# Shaping a minibinder against a bacterial MmcQ/YjbR protein

The target is a bacterial protein of the MmcQ/YjbR family of DNA-binding proteins. Its site spans strands, loops and short stretches of helix, with several arginines lying among aromatic side chains.

Target sequence: MELEVDPEVVARLGAICAALPAVVEEDAWIGTRWRVRGRTFAHVLPIRDGRPPSYAQAAGVEGSAVVLTFRITEQERDLFTRLGPPYWAIRWGRDVGGLVLGDAPAAELDWTEIAELVTESYRLLAPKRLAAAVDFDPGAISGRMHR

Starting binder, a helical minibinder of 69 residues: SEEEILEKFLEAYRKDRRGELAAEAEDEDEEESEEEERARRLEFIEDFIQEGGLDFAEMLPILQEALAQ

The two are predicted to dock like this:
């Protein structure tokens, strides 16, 4: 019996990401990822019984959980490390932040925070013209859709 | 095996590069610097490792060397 990412979570992430310019949604080997010009700025995947091990170790997950990853700055890496679970961060040649989503229903997730994290990851990675073209109004996209 | 992983990796990388070169040709104002190229390659390696469920510490140097040639 294998944990899967809730399709509603994938769909809501997809809607947030599709509002950003030139985004491609792809099925990964595990989970779903969103890329801009060949760079992954968001990835949602299940950790299953401690696998993949580098995710499980970084996220502090001994068993199974769904996680979301995104790119962050060095300053944010320090912050996420201090905050602790469900936040996590690691440096895999680049600064990666993450959230343990667990098995909560999609409606109970903090979609305002998720949209902000994913959009800021996009802005870090996208070519300057695309990043500058983002009409930064995360409230309009993610709003207070939850809480 | 390692050999099978390397074959899959190199095939995936060549396919990815073909798609990205086509997209870059559409945006003549977006030239990739040497630093950006290195970052993109590293990120591709890391994504492959993560998505394939591979051991990051073991596989990162192997795949970096594969692209350095």
């Amino acid at each position: 019996m294998e944990l899967e990412v809730d399709p509603e979570v994938v769909a809501r992430l997809g809607a947030i990401c599709a509002a950003l310019p030139a985004v491609v949604e792809e099925d990964a080997w595990i989970g779903t990822r969103w890329r801009v010009r060949g760079r992954t700025f968001a990835h949602v995947l299940p950790i299953r019984d401690g696998r993949p091990p580098s995710y499980a170790q970084a996220a502090g997950v001994e068993g199974s959980a769904v996680v979301l990853t995104f790119r962050i700055t060095e300053q944010e890496r320090d912050l996420f490390t201090r905050l602790g679970p469900p936040y996590w961060a690691i440096r895999w040649g680049r600064d990666v932040g993450g959230l343990v989503l667990g098995d909560a229903p999609a409606a109970e997730l903090d979609w305002t925070e998720i949209a902000e994290l994913v959009t800021e990851s996009y802005r870090l990675l996208a070519p300057k013209r695309l990043a500058a073209a983002v009409d930064f109004d995360p409230g309009a996209i993610s709003g207070r859709m939850h809480r | 095996s390692e050999e099978e992983i390397l074959e899959k990796f190199l095939e995936a990388y060549r396919k990815d590069r073909r798609g990205e070169l086509a997209a870059e040709a559409e945006d003549e104002d977006e030239e990739e610097s040497e630093e950006e190229e290195r970052a993109r390659r590293l990120e591709f390696i890391e994504d492959f490792i993560q998505e394939g469920g591979l051991d990051f510490a073991e596989m990162l140097p192997i795949l970096q060397e594969a692209l350095a040639q």

All structures and binding effects here are predicted by computer, not measured in a laboratory. Each mutant carries one change and is compared with the current lead, the best design so far, which is initially the starting binder.

## Around the target's Trp92 and Arg94

Problem: The binder's Phe56, in its third helix, makes no steady contact with the target. What does tyrosine in its place do?

Solution: The modelled interface is about the same. Tyrosine finds no steady partner either, and the starting binder remains the lead.

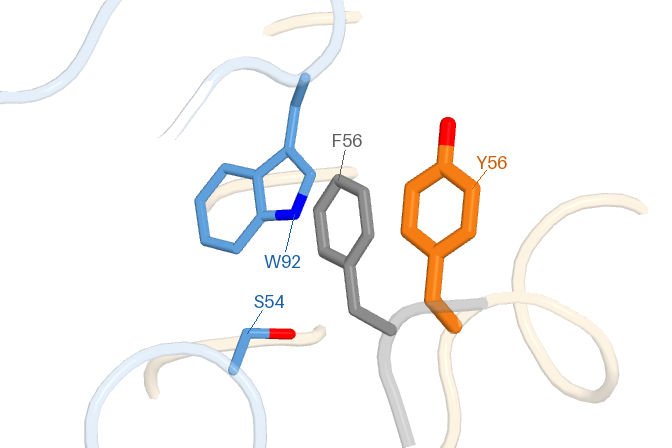
Tyrosine (orange) in place of Phe56 (gray), with the target's Ser54 and Trp92 in blue. The close-ups each come from a single predicted structure, whose polar contacts are dashed; the text goes by what most predictions agree on, which may be fewer bonds.

Problem: What about flexible methionine in place of the same unengaged Phe56?

Solution: Again the prediction hardly moves. Met56 rests against the target's Trp92 and the binder's Gln50 gains a hydrogen bond to Ser54, but these contacts bring no clear advantage, and the change is not kept.

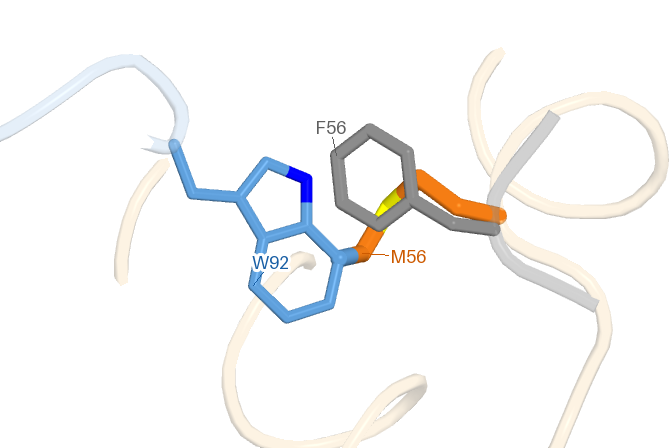
Methionine in place of Phe56 beside the target's Trp92, with the old binder laid onto the new pose.

Problem: Asp47, in the binder's second helix, hydrogen-bonds to the target's Thr40 and forms a salt bridge with Arg94. Can asparagine stand in for it?

Solution: This change is expected to hurt, and the mutant has no reliably predicted placement on the target. Asparagine keeps the size but removes the charge, which suggests that the attraction to Arg94 matters.

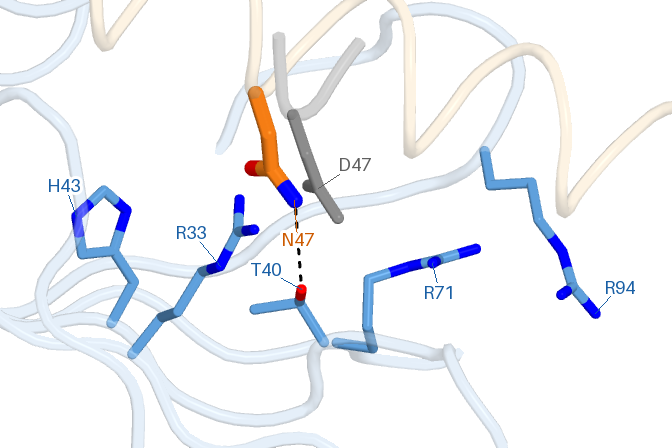
Asparagine in place of Asp47, with the target's Arg33, Thr40, His43, Arg71 and Arg94.

Problem: The binder's Gln50 lies against the target's Tyr55 and Trp92. How does proline fare in its place?

Solution: The modelled interface deteriorates, and the binder's position becomes uncertain. Proline cannot donate a backbone hydrogen bond, so it probably disturbs the second helix as well as shortening the side chain.

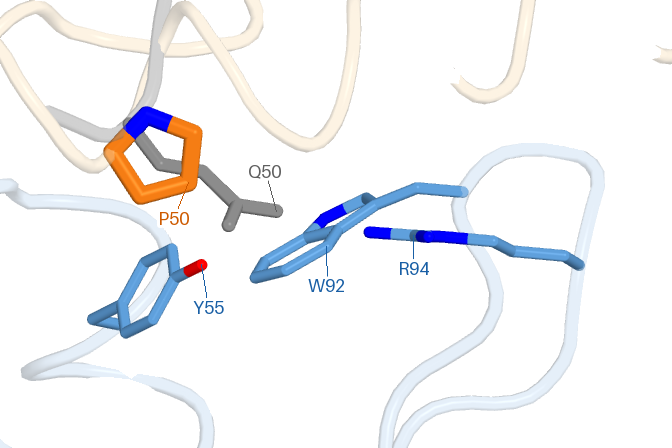
Proline in place of Gln50, with the target's Tyr55, Trp92 and Arg94.

Problem: Would valine in place of Gln50 suit those same two aromatic rings?

Solution: It is expected to hurt, again with no trustworthy pose. Short, branched valine may lack glutamine's reach, and it is less comfortable in a helix. Gln50 stays.

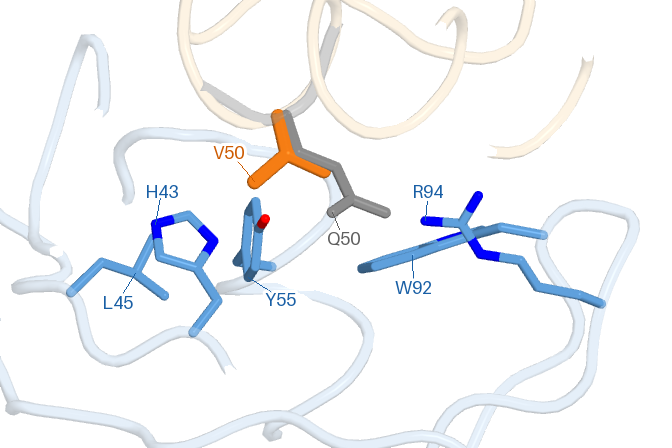
Valine in place of Gln50, laid onto the earlier design's pose, with the target's His43, Leu45, Tyr55, Trp92 and Arg94.

## The second helix, from the target's Trp29 to its arginines

Problem: Gly52, at the end of the binder's second helix, only grazes the target's Trp29. What happens with leucine in its place?

Solution: The modelled interface improves greatly, and this mutant becomes the current lead. Leu52 sits against Trp29, while the binder's Glu51 trades its salt bridge with Arg33 for packing and a backbone hydrogen bond with Ile30. Replacing flexible glycine may steady the helix, so the new tryptophan contact need not be the cause.

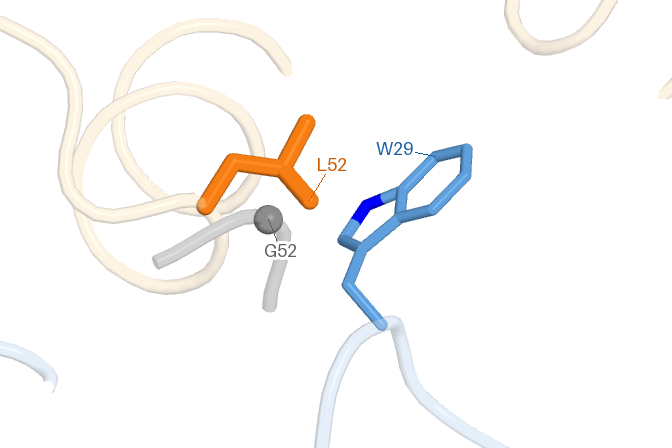
Leucine in place of Gly52, with the target's Trp29.

Problem: In the current lead, the binder's Asp47 pairs with the target's Arg94. What follows from arginine in its place?

Solution: The modelled interface deteriorates. Arg47 lies against Trp92 and the binder shifts, gaining contacts with Arg37 and Gly93 while its Glu20 and Arg40 lose theirs with Gly38. As with asparagine, losing the negative charge is the likely cost, perhaps compounded by repulsion from Arg94.

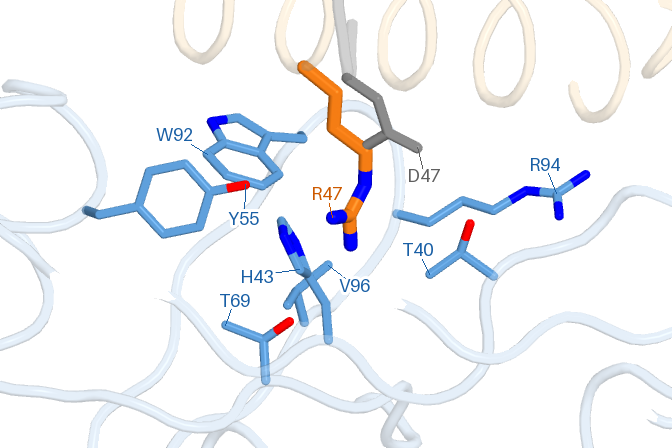
Arginine in place of Asp47, with target residues including Thr40, Trp92 and Arg94.

Problem: The binder's Glu51 hydrogen-bonds to the backbone of the target's Trp29 and Ile30, and packs against both, along with His43 and Tyr55. What does glutamine in its place do?

Solution: The modelled interface holds level, and the lead stands. Gln51 keeps all the packing and the bond to Trp29, exchanging the Ile30 hydrogen bond for one to Tyr55. Shape and hydrogen bonding seem to matter more here than charge.

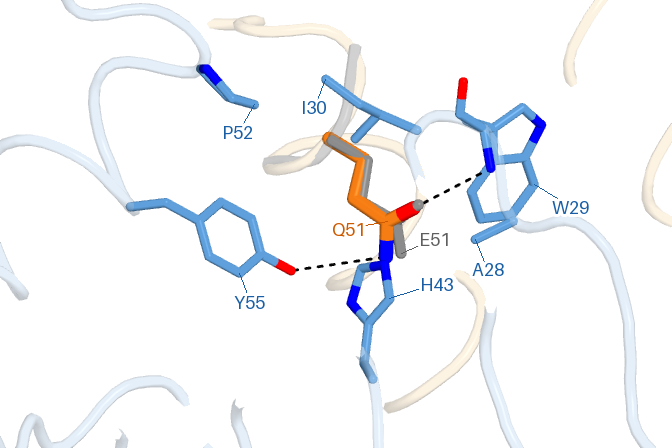
Glutamine in place of Glu51, with target residues including Trp29, Ile30, His43 and Tyr55.

Problem: The binder's Glu43 forms salt bridges with the target's Arg39 and Arg71 and leans on Arg94. How does the shorter aspartate fare in its place?

Solution: It is expected to help, and joins Leu52 in the current lead. Asp43 forms salt bridges with all three arginines. The binder's Asp47 also regains its hydrogen bond to Thr40, and Phe56 meets Gly93. The shorter side chain plausibly holds its charge at a better spot within the cluster.

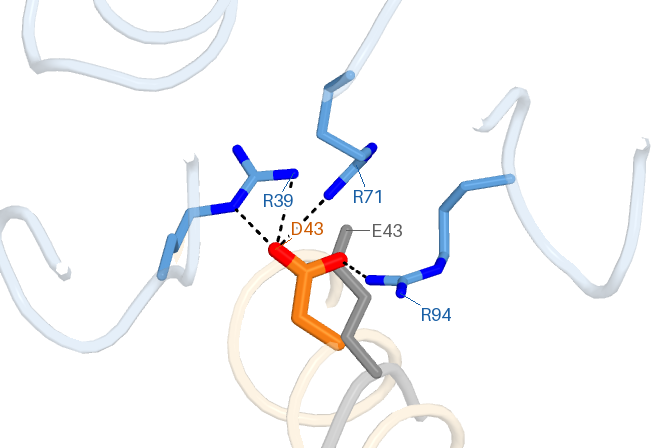
Aspartate in place of Glu43, with the target's Arg39, Arg71 and Arg94.

## The flanking helices

Problem: The binder's Phe56 now rests on the target's Trp92 and Gly93. What does tyrosine in its place do in this setting?

Solution: The change is predicted to be neutral and is left behind. Tyr56 keeps the Trp92 contact and hydrogen-bonds to Gly93's backbone, while the binder's Glu30 pairs with Arg129. The new bonds may merely replace bonds to water.

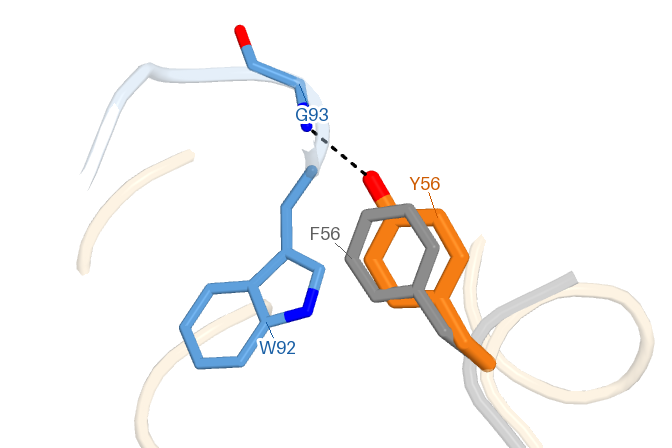
Tyrosine in place of Phe56, with the target's Trp92 and Gly93.

Problem: Asp27, in the binder's first helix, forms a salt bridge with the target's Arg37. What about glutamate in its place?

Solution: The modelled interface fares about equally, so Asp27 stays. Glu27 has no steady target contact, suggesting that this salt bridge contributes little.

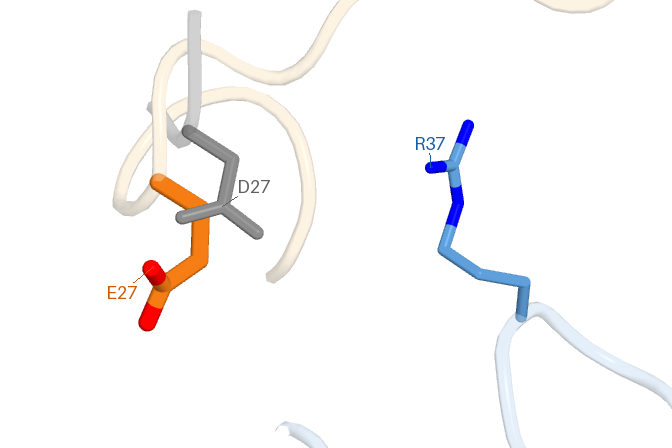
Glutamate in place of Asp27, with the target's Arg37.

## Along the target's aromatic residues

Problem: In the current lead, the binder's Gln50 hydrogen-bonds to the target's Ser54 and packs against Tyr55 and Trp92. How does proline in its place fare now?

Solution: The modelled interface deteriorates. Pro50 retains only Trp92. Other contacts rearrange, with the binder's Asp43 losing its bridge to Arg94 and Glu51 its packing on Ile30. Short reach and a strained helix could explain this, as with the earlier proline and valine.

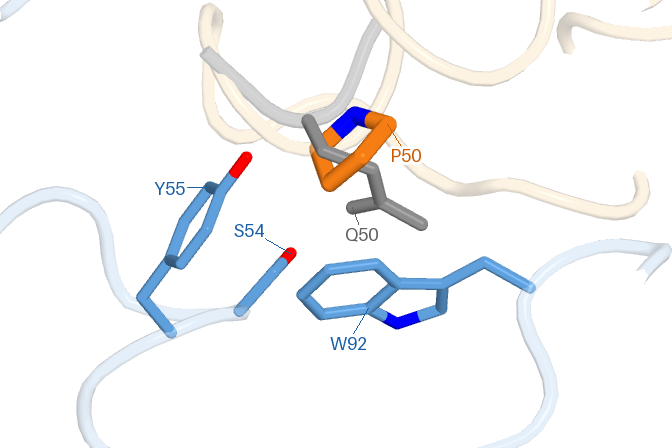
Proline in place of Gln50, with the target's Ser54, Tyr55 and Trp92.

Problem: The binder's Glu51 bonds to the target's backbone at Trp29 and Ile30 and also touches His43 and Tyr55. What happens with proline in its place?

Solution: This change is expected to hurt badly. Pro51 touches only Trp29 and Tyr55, with no hydrogen bonds, and the binder's Phe44 leaves Trp29. New contacts farther away do not compensate. Unlike glutamine, proline removes the long polar side chain, and it probably distorts the helix too.

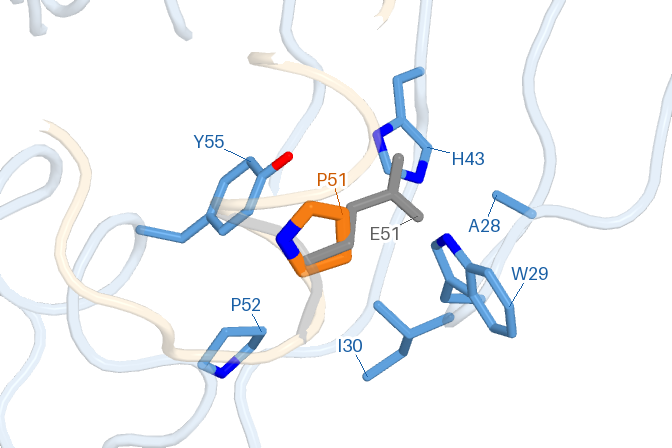
Proline in place of Glu51, with target residues including Trp29, Ile30, His43 and Tyr55.

Problem: The binder's Glu46 lies along the target's Trp92, Gly93 and Arg94, bonding to Gly93's backbone and forming a salt bridge with Arg94. Can glutamine take its place?

Solution: The modelled interface deteriorates. Gln46 hydrogen-bonds to Arg94 and Trp92's backbone, but the salt bridge is gone, as are the binder's Gln50 bond to Ser54 and Phe56 contact with Gly93. Charge appears to count beside Arg94.

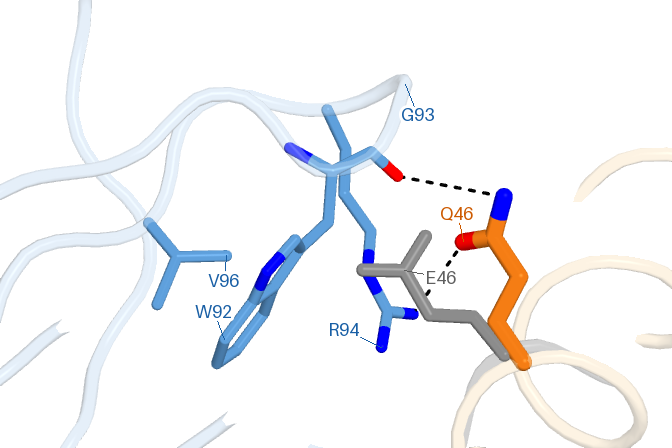
Glutamine in place of Glu46, with the target's Trp92, Gly93, Arg94 and Val96.

Problem: The binder's Leu52 packs against the target's Trp29. What does polar glutamine do in its place?

Solution: The prediction is essentially unchanged, and leucine stays. Gln52 scarcely reaches Trp29, so that contact is unlikely to explain leucine's large advantage over glycine. Both leucine and glutamine favor helices, which may be the more important property.

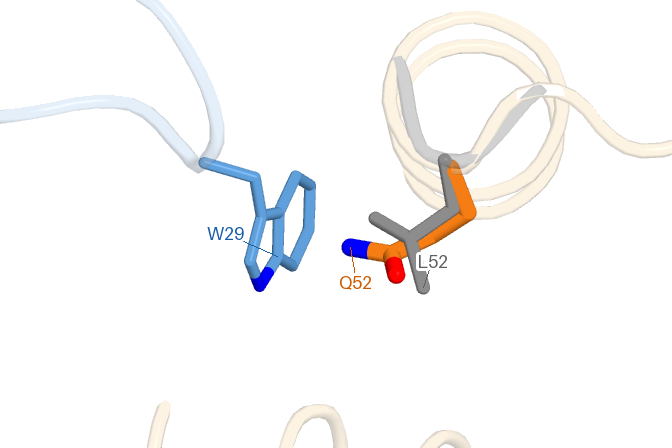
Glutamine in place of Leu52, with the target's Trp29.

## From the target's Arg39 toward Arg35

Problem: Ala39, in the binder's second helix, just brushes the target's Arg39. What comes of leucine in its place?

Solution: It is expected neither to help nor to hurt, and is not kept. Leu39 packs against the arginine, but this extra contact apparently adds little.

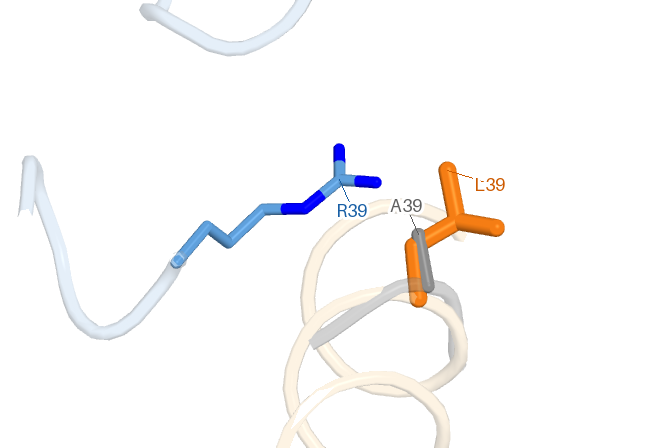
Leucine in place of the binder's Ala39, with the target's Arg39.

Problem: Glu20, in the binder's first helix, rests on the target's Gly38. How does aspartate fare in its place?

Solution: The modelled interface stays comparable, and the lead stands. Asp20 only skims Arg35 and Gly38, while the binder's Glu30 meets Pro127. Close packing here seems dispensable.

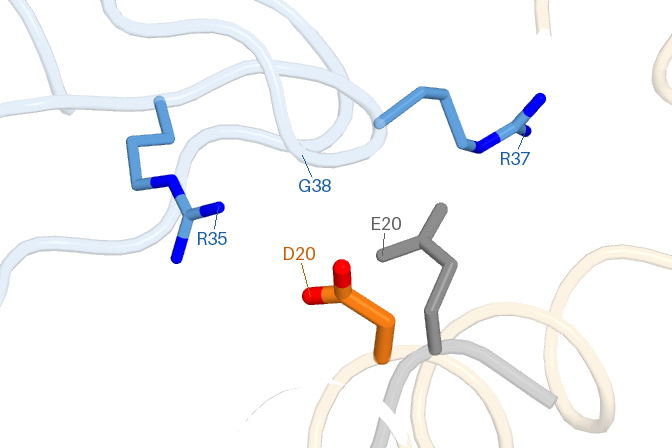
Aspartate in place of Glu20, with the target's Arg35, Arg37 and Gly38.

Problem: The binder's Phe44 packs against the target's Trp29. What does leucine in its place do?

Solution: The change is expected to hurt. Leu44 makes only glancing contact with Trp29 and Arg35, and new bonds elsewhere, to Arg37 and Ser54, do not make up for it. The broad phenyl ring probably covers the tryptophan better.

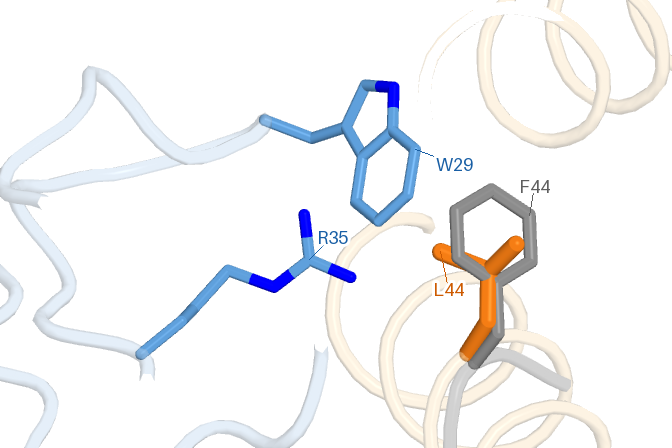
Leucine in place of Phe44, with the target's Trp29 and Arg35.

## What this target wants from a binder

The best design carries leucine in place of Gly52 and aspartate in place of Glu43. Its interface is confidently modelled, and is predicted to be far better than the starting one.

Final binder: SEEEILEKFLEAYRKDRRGELAAEAEDEDEEESEEEERARRLDFIEDFIQELGLDFAEMLPILQEALAQ

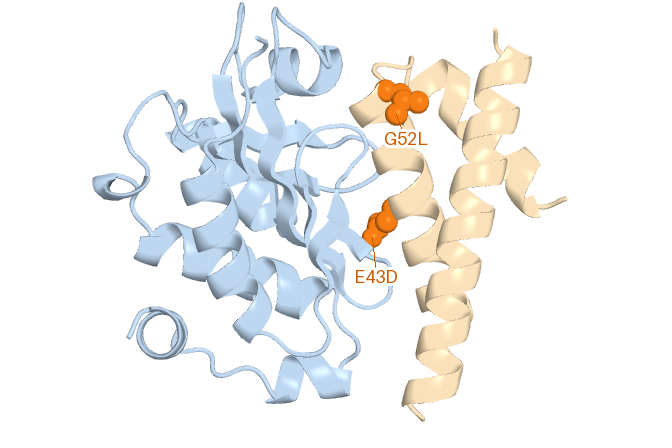
The final complex, with the target pale blue, the binder pale orange and the changed side chains as orange spheres.

The predictions favor an interface carried by the binder's second helix. Acidic side chains should face the target's arginines: a short Asp43 among Arg39, Arg71 and Arg94, with Glu46 and Asp47 also engaging Arg94.

At the target's Trp29, they favor the binder's aromatic Phe44, with Phe48 alongside, though that position is untested. Binder position 50 suits a long polar glutamine reaching Ser54, Tyr55 and Trp92. Position 51 takes glutamate or glutamine to bond with the Trp29 loop, and position 52 prefers a helix former, leucine or glutamine, to glycine. Positions 20, 27, 39 and 56 tolerate the changes tried without clear gain.

The predictions argue against removing the negative charge at 46 or 47, leucine at 44, valine at 50, and proline at 50 or 51.